Substitutions in a minibinder against a nematode Ig-like domain

The target is an Ig-like domain-containing protein from a nematode, and the sequence used here may be a single domain of it. The site comprises an exposed strand edge, a neighbouring strand, and the loops and short helix nearby.

Target sequence: MSLAPFFEKAPSIINKPDGSVLFECMCNANPEPTIQWFFKDKELSGDRHVMKIKKMVGKWTCTMIMKNPTLQDQGVYKVVATNKNGTHSVEQHYVQSCTANEVFKTQ

Starting binder, 91 residues: MNSYPFKYLYGEFEFSEEIFDLLKKLEKKYRKRREIDLYQTGEYTVAIVIRIGKGKWLNVNVDAKSKEELKESLEEIVEKALKEAEKLAKQ

All the structures and effects on binding described here are computed, and none has been measured.

In the starting model, the binder's third strand lies along target residues Glu91 to Ser97, joined to them by backbone hydrogen bonds. The binder's third helix rests against target Thr99, Ala100, Val103 and Phe104 and reaches His93 farther along.

What does p.Ile77Lys do in that helix? The variant scores below the starting design. Binder Ile77 sits against target Thr99, Ala100 and Val103, and with lysine there is no dependable model of the complex. A charge probably suits this largely nonpolar patch poorly.

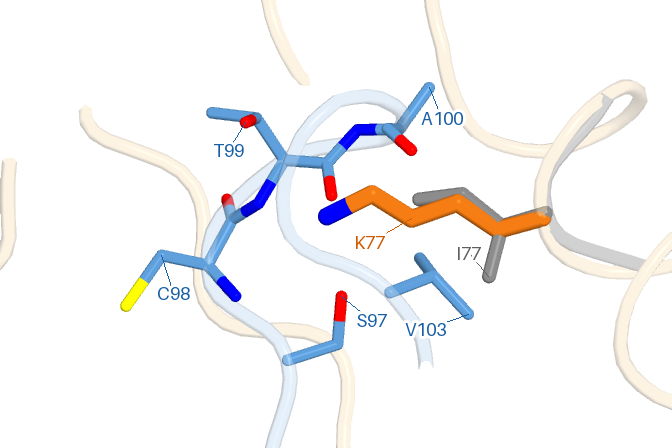
Position 77 in p.Ile77Lys, overlaid on the earlier pose, with the old side chain gray, the new one orange, and target residues including Thr99, Ala100 and Val103 blue. Here and below, any dashes link polar atoms that lie close in one sampled model; the description keeps to bonds found in a majority of the models.

How does p.Ala81Phe/p.Leu88Ser fare, in the same helix? It scores below the start. Binder Ala81 only grazes target Phe104, while Leu88 leans on target His93, and the variant cannot be placed with confidence. Phenylalanine may crowd the interface, or serine may give up useful nonpolar contact, but the two effects cannot be separated.

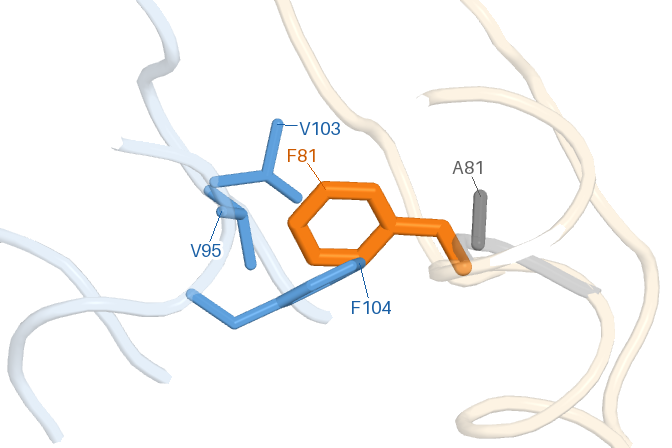
The p.Ala81Phe substitution, overlaid on the earlier pose beside target Val95, Val103 and Phe104.

What about p.Leu58His/p.Lys87Leu, in the third strand and third helix? This pair scores below the starting design, which remains the best design so far. Binder Leu58 contacts target His93, whereas Lys87 has no lasting partner on the target. The new pose is uncertain, so a more polar side chain at 58 is only a suspect, and position 87 could contribute too.

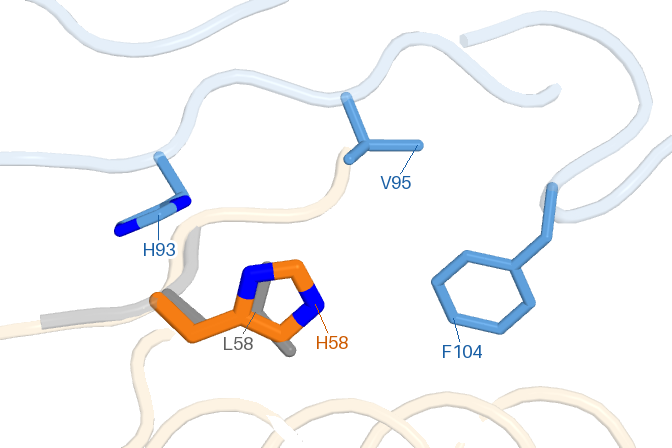
The p.Leu58His substitution on the earlier pose, with target His93, Val95 and Phe104.

What happens with p.Trp57Tyr/p.Asn59Leu, both on one face of the third strand? The variant scores far above the start and becomes the best design so far, so both substitutions carry forward. Binder Tyr57 keeps the tryptophan's contacts with target Ala10 and Val90 but lets go of Lys9. Binder Leu59 retains target Ile13 and Gln92 and adds Tyr94, and the backbone hydrogen bonds at both positions persist.

The binder's first strand also engages: Tyr39 meets target Ser12 and hydrogen bonds to the backbone of Ile13, which binder Thr41 now touches as well. Leucine plausibly suits the nonpolar surface around target Ile13 better than an amide does, though this variant alone cannot divide the credit.

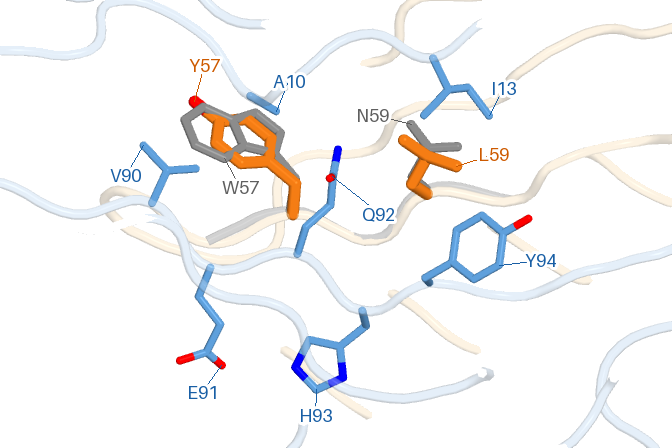
The p.Trp57Tyr/p.Asn59Leu pair among target Ala10, Ile13 and Val90 through Tyr94.

Where does p.Asn61Asp, farther along that strand, leave the design? It scores far below the best design so far. Binder Asn61 lies against target Ile13, Tyr94 and Gln96 and hydrogen bonds to Asn15, Tyr94 and Gln96, while aspartate yields no reliable pose. The two side chains have nearly the same shape, so the likely trouble is the added charge or the loss of the amide's ability to donate hydrogen bonds.

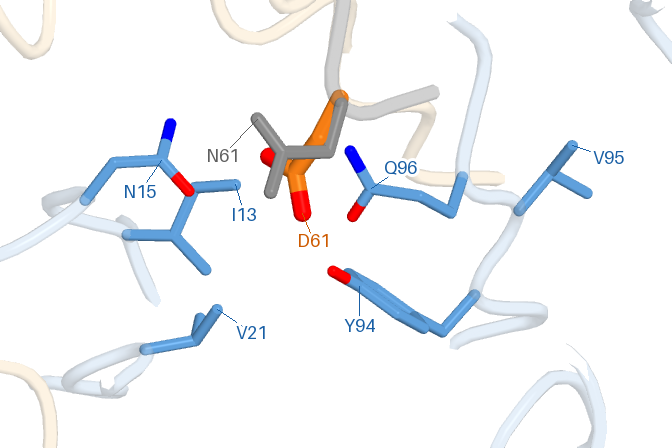
The p.Asn61Asp substitution, superimposed on the earlier pose near target Ile13, Asn15, Tyr94 and Gln96.

And p.Leu59Lys? This one scores far below the best design so far. Binder Leu59 nestles among target Ile13, Gln92 and Tyr94, and the lysine variant has no trustworthy placement. Partly burying a charged amine there would presumably be costly.

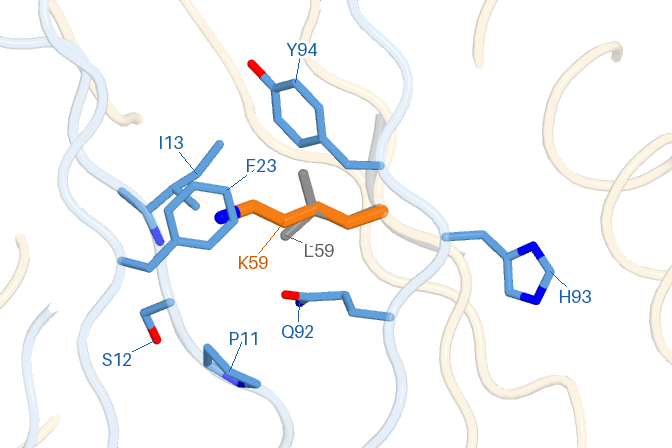
The p.Leu59Lys substitution on the earlier pose, beside target Ile13, Phe23, Gln92 and Tyr94.

How does an aromatic ring, p.Leu59Tyr, do at the same position? It scores far below leucine. The complex is too uncertain to say what replaces leucine's contacts, but a large, rigid ring with a hydroxyl may not fit between target Ile13, Gln92 and Tyr94.

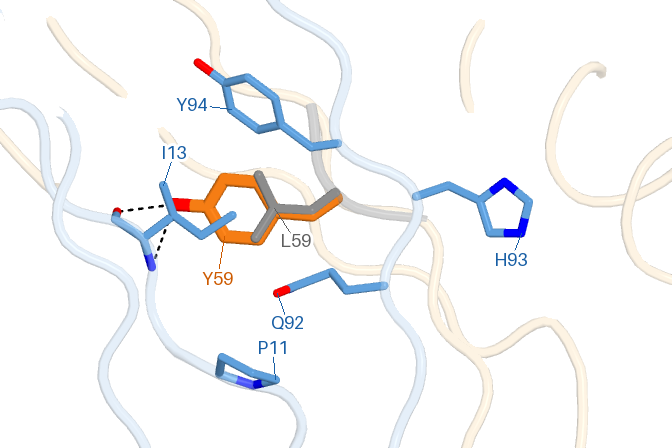
The p.Leu59Tyr substitution with target Pro11, Ile13, Gln92 and Tyr94.

What comes of p.Tyr8Phe, in the binder's first helix? The variant scores about level with the best design so far and is not kept. Neither ring makes steady contact with the target. Binder Thr41 loses its contact with target Ile13 and its hydrogen bonds to Asn15, which suggests that these interactions are dispensable.

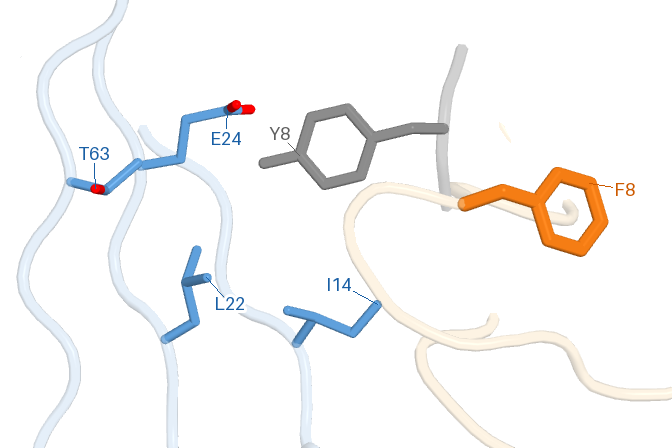
The p.Tyr8Phe substitution with target Ile14, Leu22, Glu24 and Thr63.

What is the effect of p.Gly11Glu/p.Asn61Asp? Together they score far below the best design so far. Binder Gly11 lies in a loop with no persistent target contact, and the variant lacks a credible pose. Replacing the hydrogen-bonding amide at 61 with aspartate is enough for a large drop by itself, so little can be learned about the glutamate.

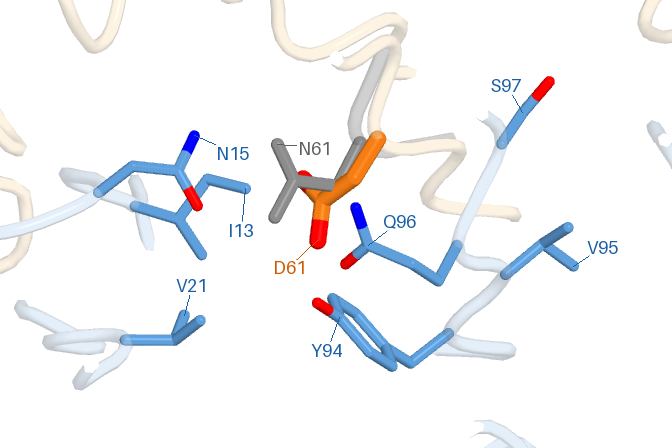
The p.Asn61Asp half of the pair, overlaid on the earlier pose with target Asn15, Tyr94, Gln96 and Ser97.

How does a shorter nonpolar side chain, p.Leu59Val, compare? Valine scores below leucine. It preserves the backbone pairing and still touches target Ile13 and Gln92, but it misses Tyr94, and binder Ala47 and Asn61 both lose touch with target Ile13. Valine seems to offer suitable chemistry while filling the space less well.

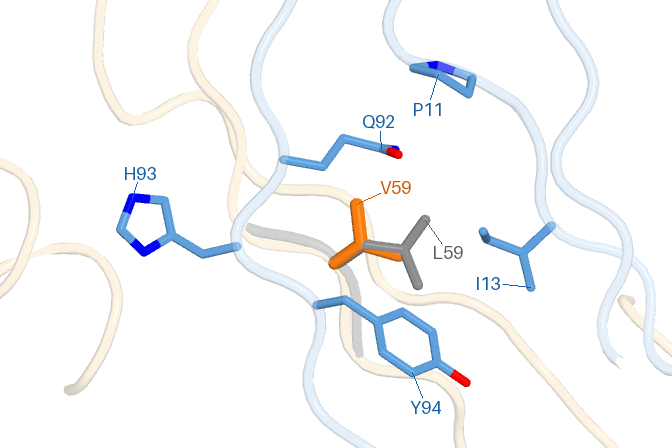
The p.Leu59Val substitution next to target Pro11, Ile13, Gln92 and Tyr94.

What about a small polar one, p.Leu59Ser? Serine scores far below leucine. It keeps the backbone pairing and gains a hydrogen bond to target Gln92, but gives up Ile13 and Tyr94. Elsewhere, binder Thr41 and Thr45 lose hydrogen bonds to target Asn15, while binder Ile77 regains target Val103. Taken together, the variants at 59 suggest a need for aliphatic bulk of about leucine's size, which a new hydrogen bond does not replace.

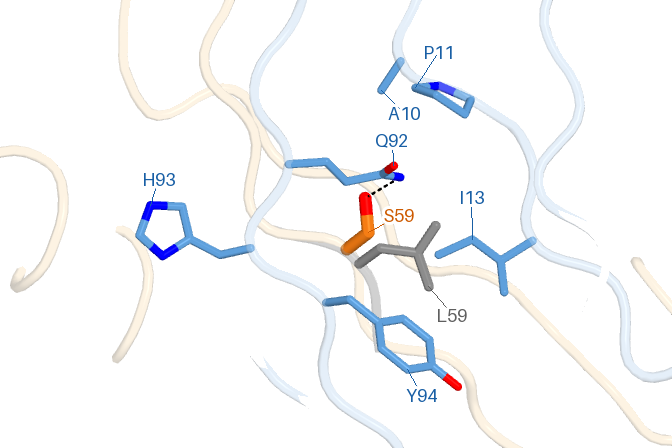
The p.Leu59Ser substitution among target Pro11, Ile13, Gln92 and Tyr94.

What follows from removing a hydroxyl with p.Tyr57Phe? The variant scores about the same as the best design so far, and tyrosine stays. Phenylalanine holds the same contacts with target Ala10 and Val90 and the same backbone bonds, and binder Leu58 picks up target Phe104. The hydroxyl appears to add little.

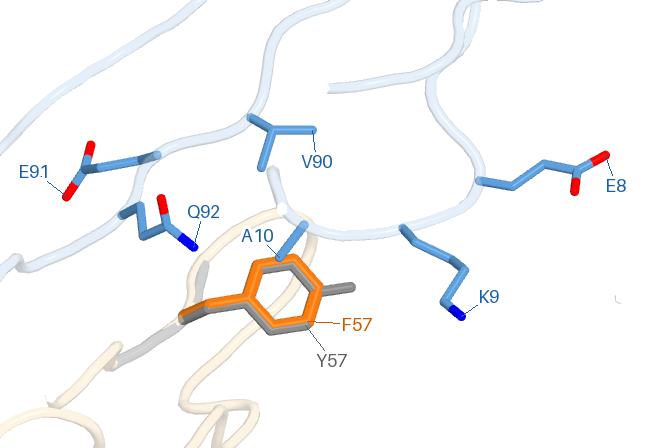
The p.Tyr57Phe substitution near target Lys9, Ala10, Val90 and Glu91.

How does the first strand respond to p.Thr41Met? The result scores far below the best design so far. Binder Thr41 touches target Ile13 and hydrogen bonds to Asn15, and methionine leaves the pose unresolved. Since p.Tyr8Phe sheds those contacts at no evident cost, their loss is a weak explanation. Crowding by the longer side chain, or disturbance of the strand, seems more likely.

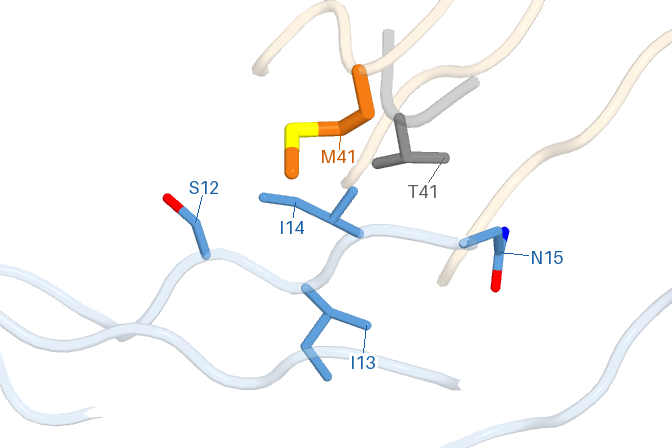
The p.Thr41Met substitution alongside target Ser12, Ile13, Ile14 and Asn15.

What does p.Glu69Phe do in the third helix? It scores roughly even with the best design so far and is set aside. Binder Glu69 merely brushes target Cys98 and Thr99, whereas phenylalanine settles against Thr99, and binder Thr45 gains contact with target Asn15. Extra contact evidently need not improve predicted binding.

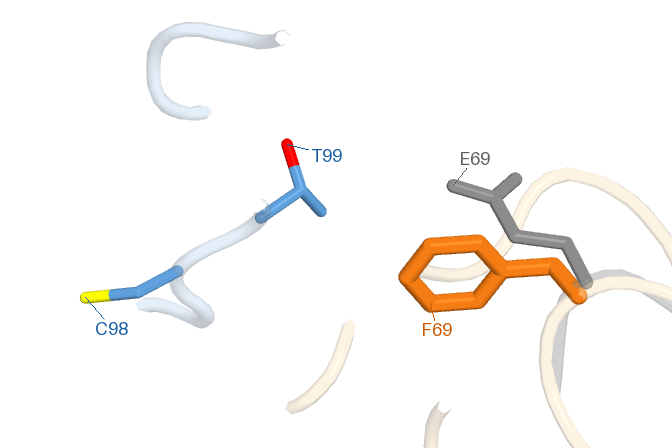
The p.Glu69Phe substitution beside target Cys98 and Thr99.

And p.Lys56Tyr, at the start of the third strand? Tyrosine scores far below lysine. Binder Lys56 lies against target Glu91, and the variant gives no convincing arrangement of the two proteins. Losing a positive charge beside that acid may be responsible, although the modelled contact is only packing, with no salt bridge established.

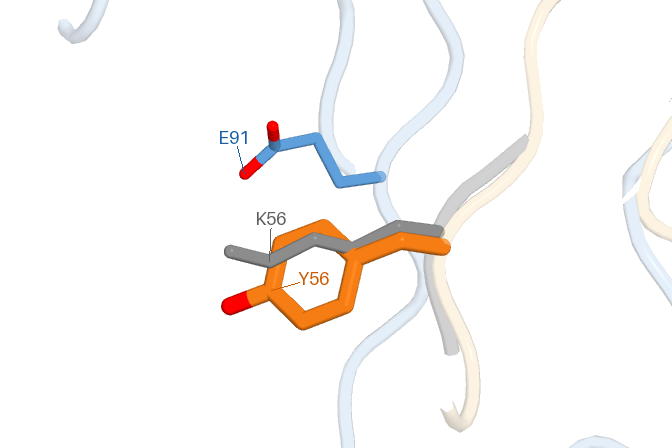
The p.Lys56Tyr substitution, overlaid on the earlier pose next to target Glu91.

Where does p.Tyr8Glu/p.Asn61Asp land? It scores far below the best design so far. The binder shifts on the target, so that its Glu8 skims target Lys52 and Lys54, and its Asp61 has only a glancing contact with target Pro17 in place of the asparagine's network. Binder Ala47, Glu76 and Ile77 lose target Ile13, Ala100 and Thr99, respectively. The aspartate could account for the drop, and the glutamate's share is unknown.

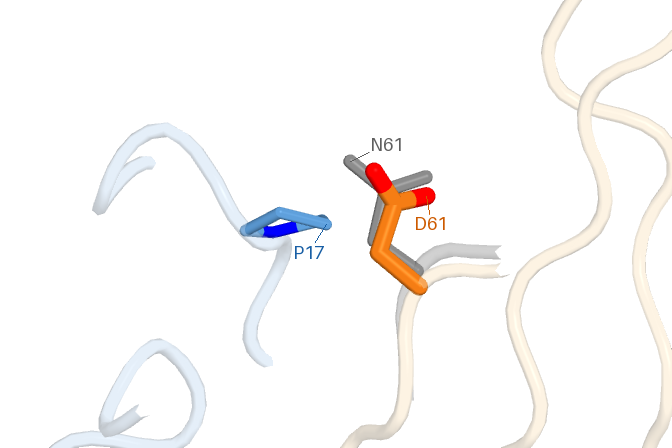
The p.Asn61Asp substitution near target Pro17, with the old binder laid onto the new pose.

What does an uncharged replacement, p.Asn61Met, give? Methionine scores far below asparagine. Its side chain cannot reproduce the amide's hydrogen bonds to target Asn15, Tyr94 and Gln96, and no reliable pose emerges. With both an acid and a nonpolar chain faring poorly, this position probably favors a compact, neutral group that can donate and accept hydrogen bonds.

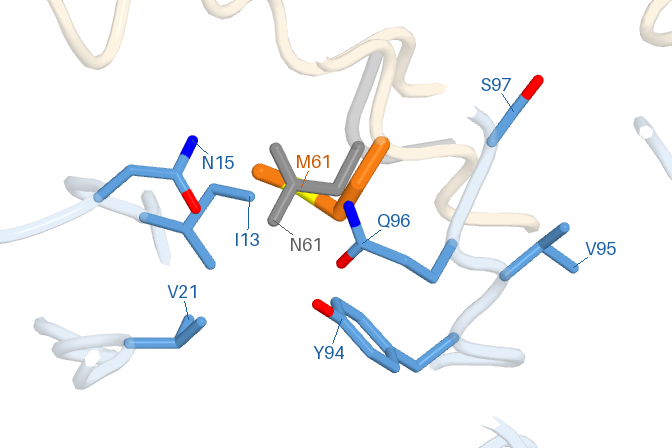
The p.Asn61Met substitution on the earlier pose, among target Ile13, Asn15, Tyr94 and Gln96.

How does p.Asp63Asn, farther down the third strand, perform? It scores above the best design so far and is kept. Both residues make the same backbone hydrogen bond with target Ser97. Binder Thr41 loses its contact with target Ile13 and its backbone bond to Asn15, and binder Leu59 loses target Tyr94, so the contacts do not explain the gain. Removing a negative charge at the interface is one possible reason.

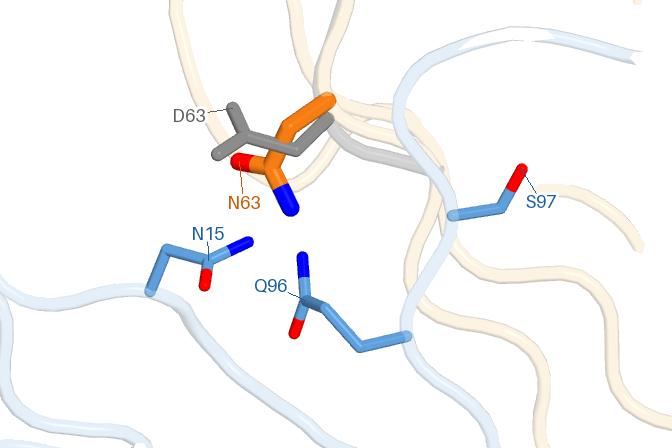
The p.Asp63Asn substitution with target Asn15, Gln96 and Ser97.

The best design overall carries p.Trp57Tyr/p.Asn59Leu/p.Asp63Asn. It scores far above the start, and its interface is predicted with confidence.

Final binder sequence: MNSYPFKYLYGEFEFSEEIFDLLKKLEKKYRKRREIDLYQTGEYTVAIVIRIGKGKYLLVNVNAKSKEELKESLEEIVEKALKEAEKLAKQ

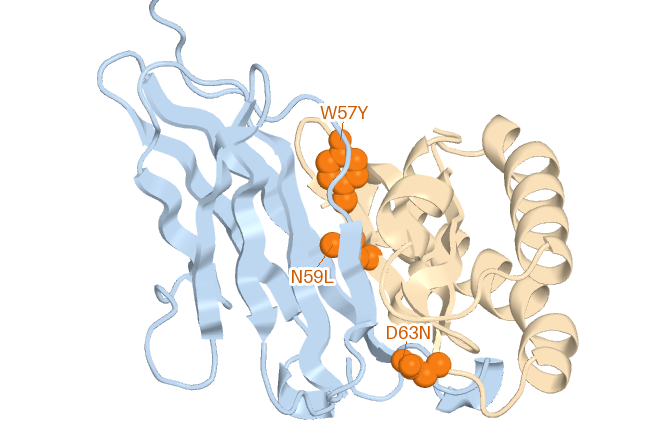
The whole final complex, with the target pale blue, the binder pale orange, and the side chains changed by p.Trp57Tyr/p.Asn59Leu/p.Asp63Asn as orange spheres.

What, then, does this target want from a binder? The predictions favor a strand that pairs with target Glu91, His93, Val95 and Ser97 through the backbone of binder positions 55, 57, 59, 61 and 63. Along it they favor an aromatic ring at 57, either tyrosine or phenylalanine, over target Ala10 and Val90. They favor leucine at 59, which finally rests on target Pro11 and Gln92, and asparagine at 61, hydrogen bonded to target Asn15 and Tyr94. Asparagine is also preferred to aspartate at 63.

Around that core, the predictions favor keeping binder Lys56 beside target Glu91, the small Thr41 beside target Asn15, and the nonpolar Ile77 against target Thr99 and Ala100. Binder Leu58, Ala81 and Leu88 also seem worth keeping, though that evidence comes only from paired substitutions. The choices they disfavor are charged, polar, aromatic or undersized side chains at 59, aspartate or methionine at 61, methionine at 41, tyrosine at 56 and lysine at 77.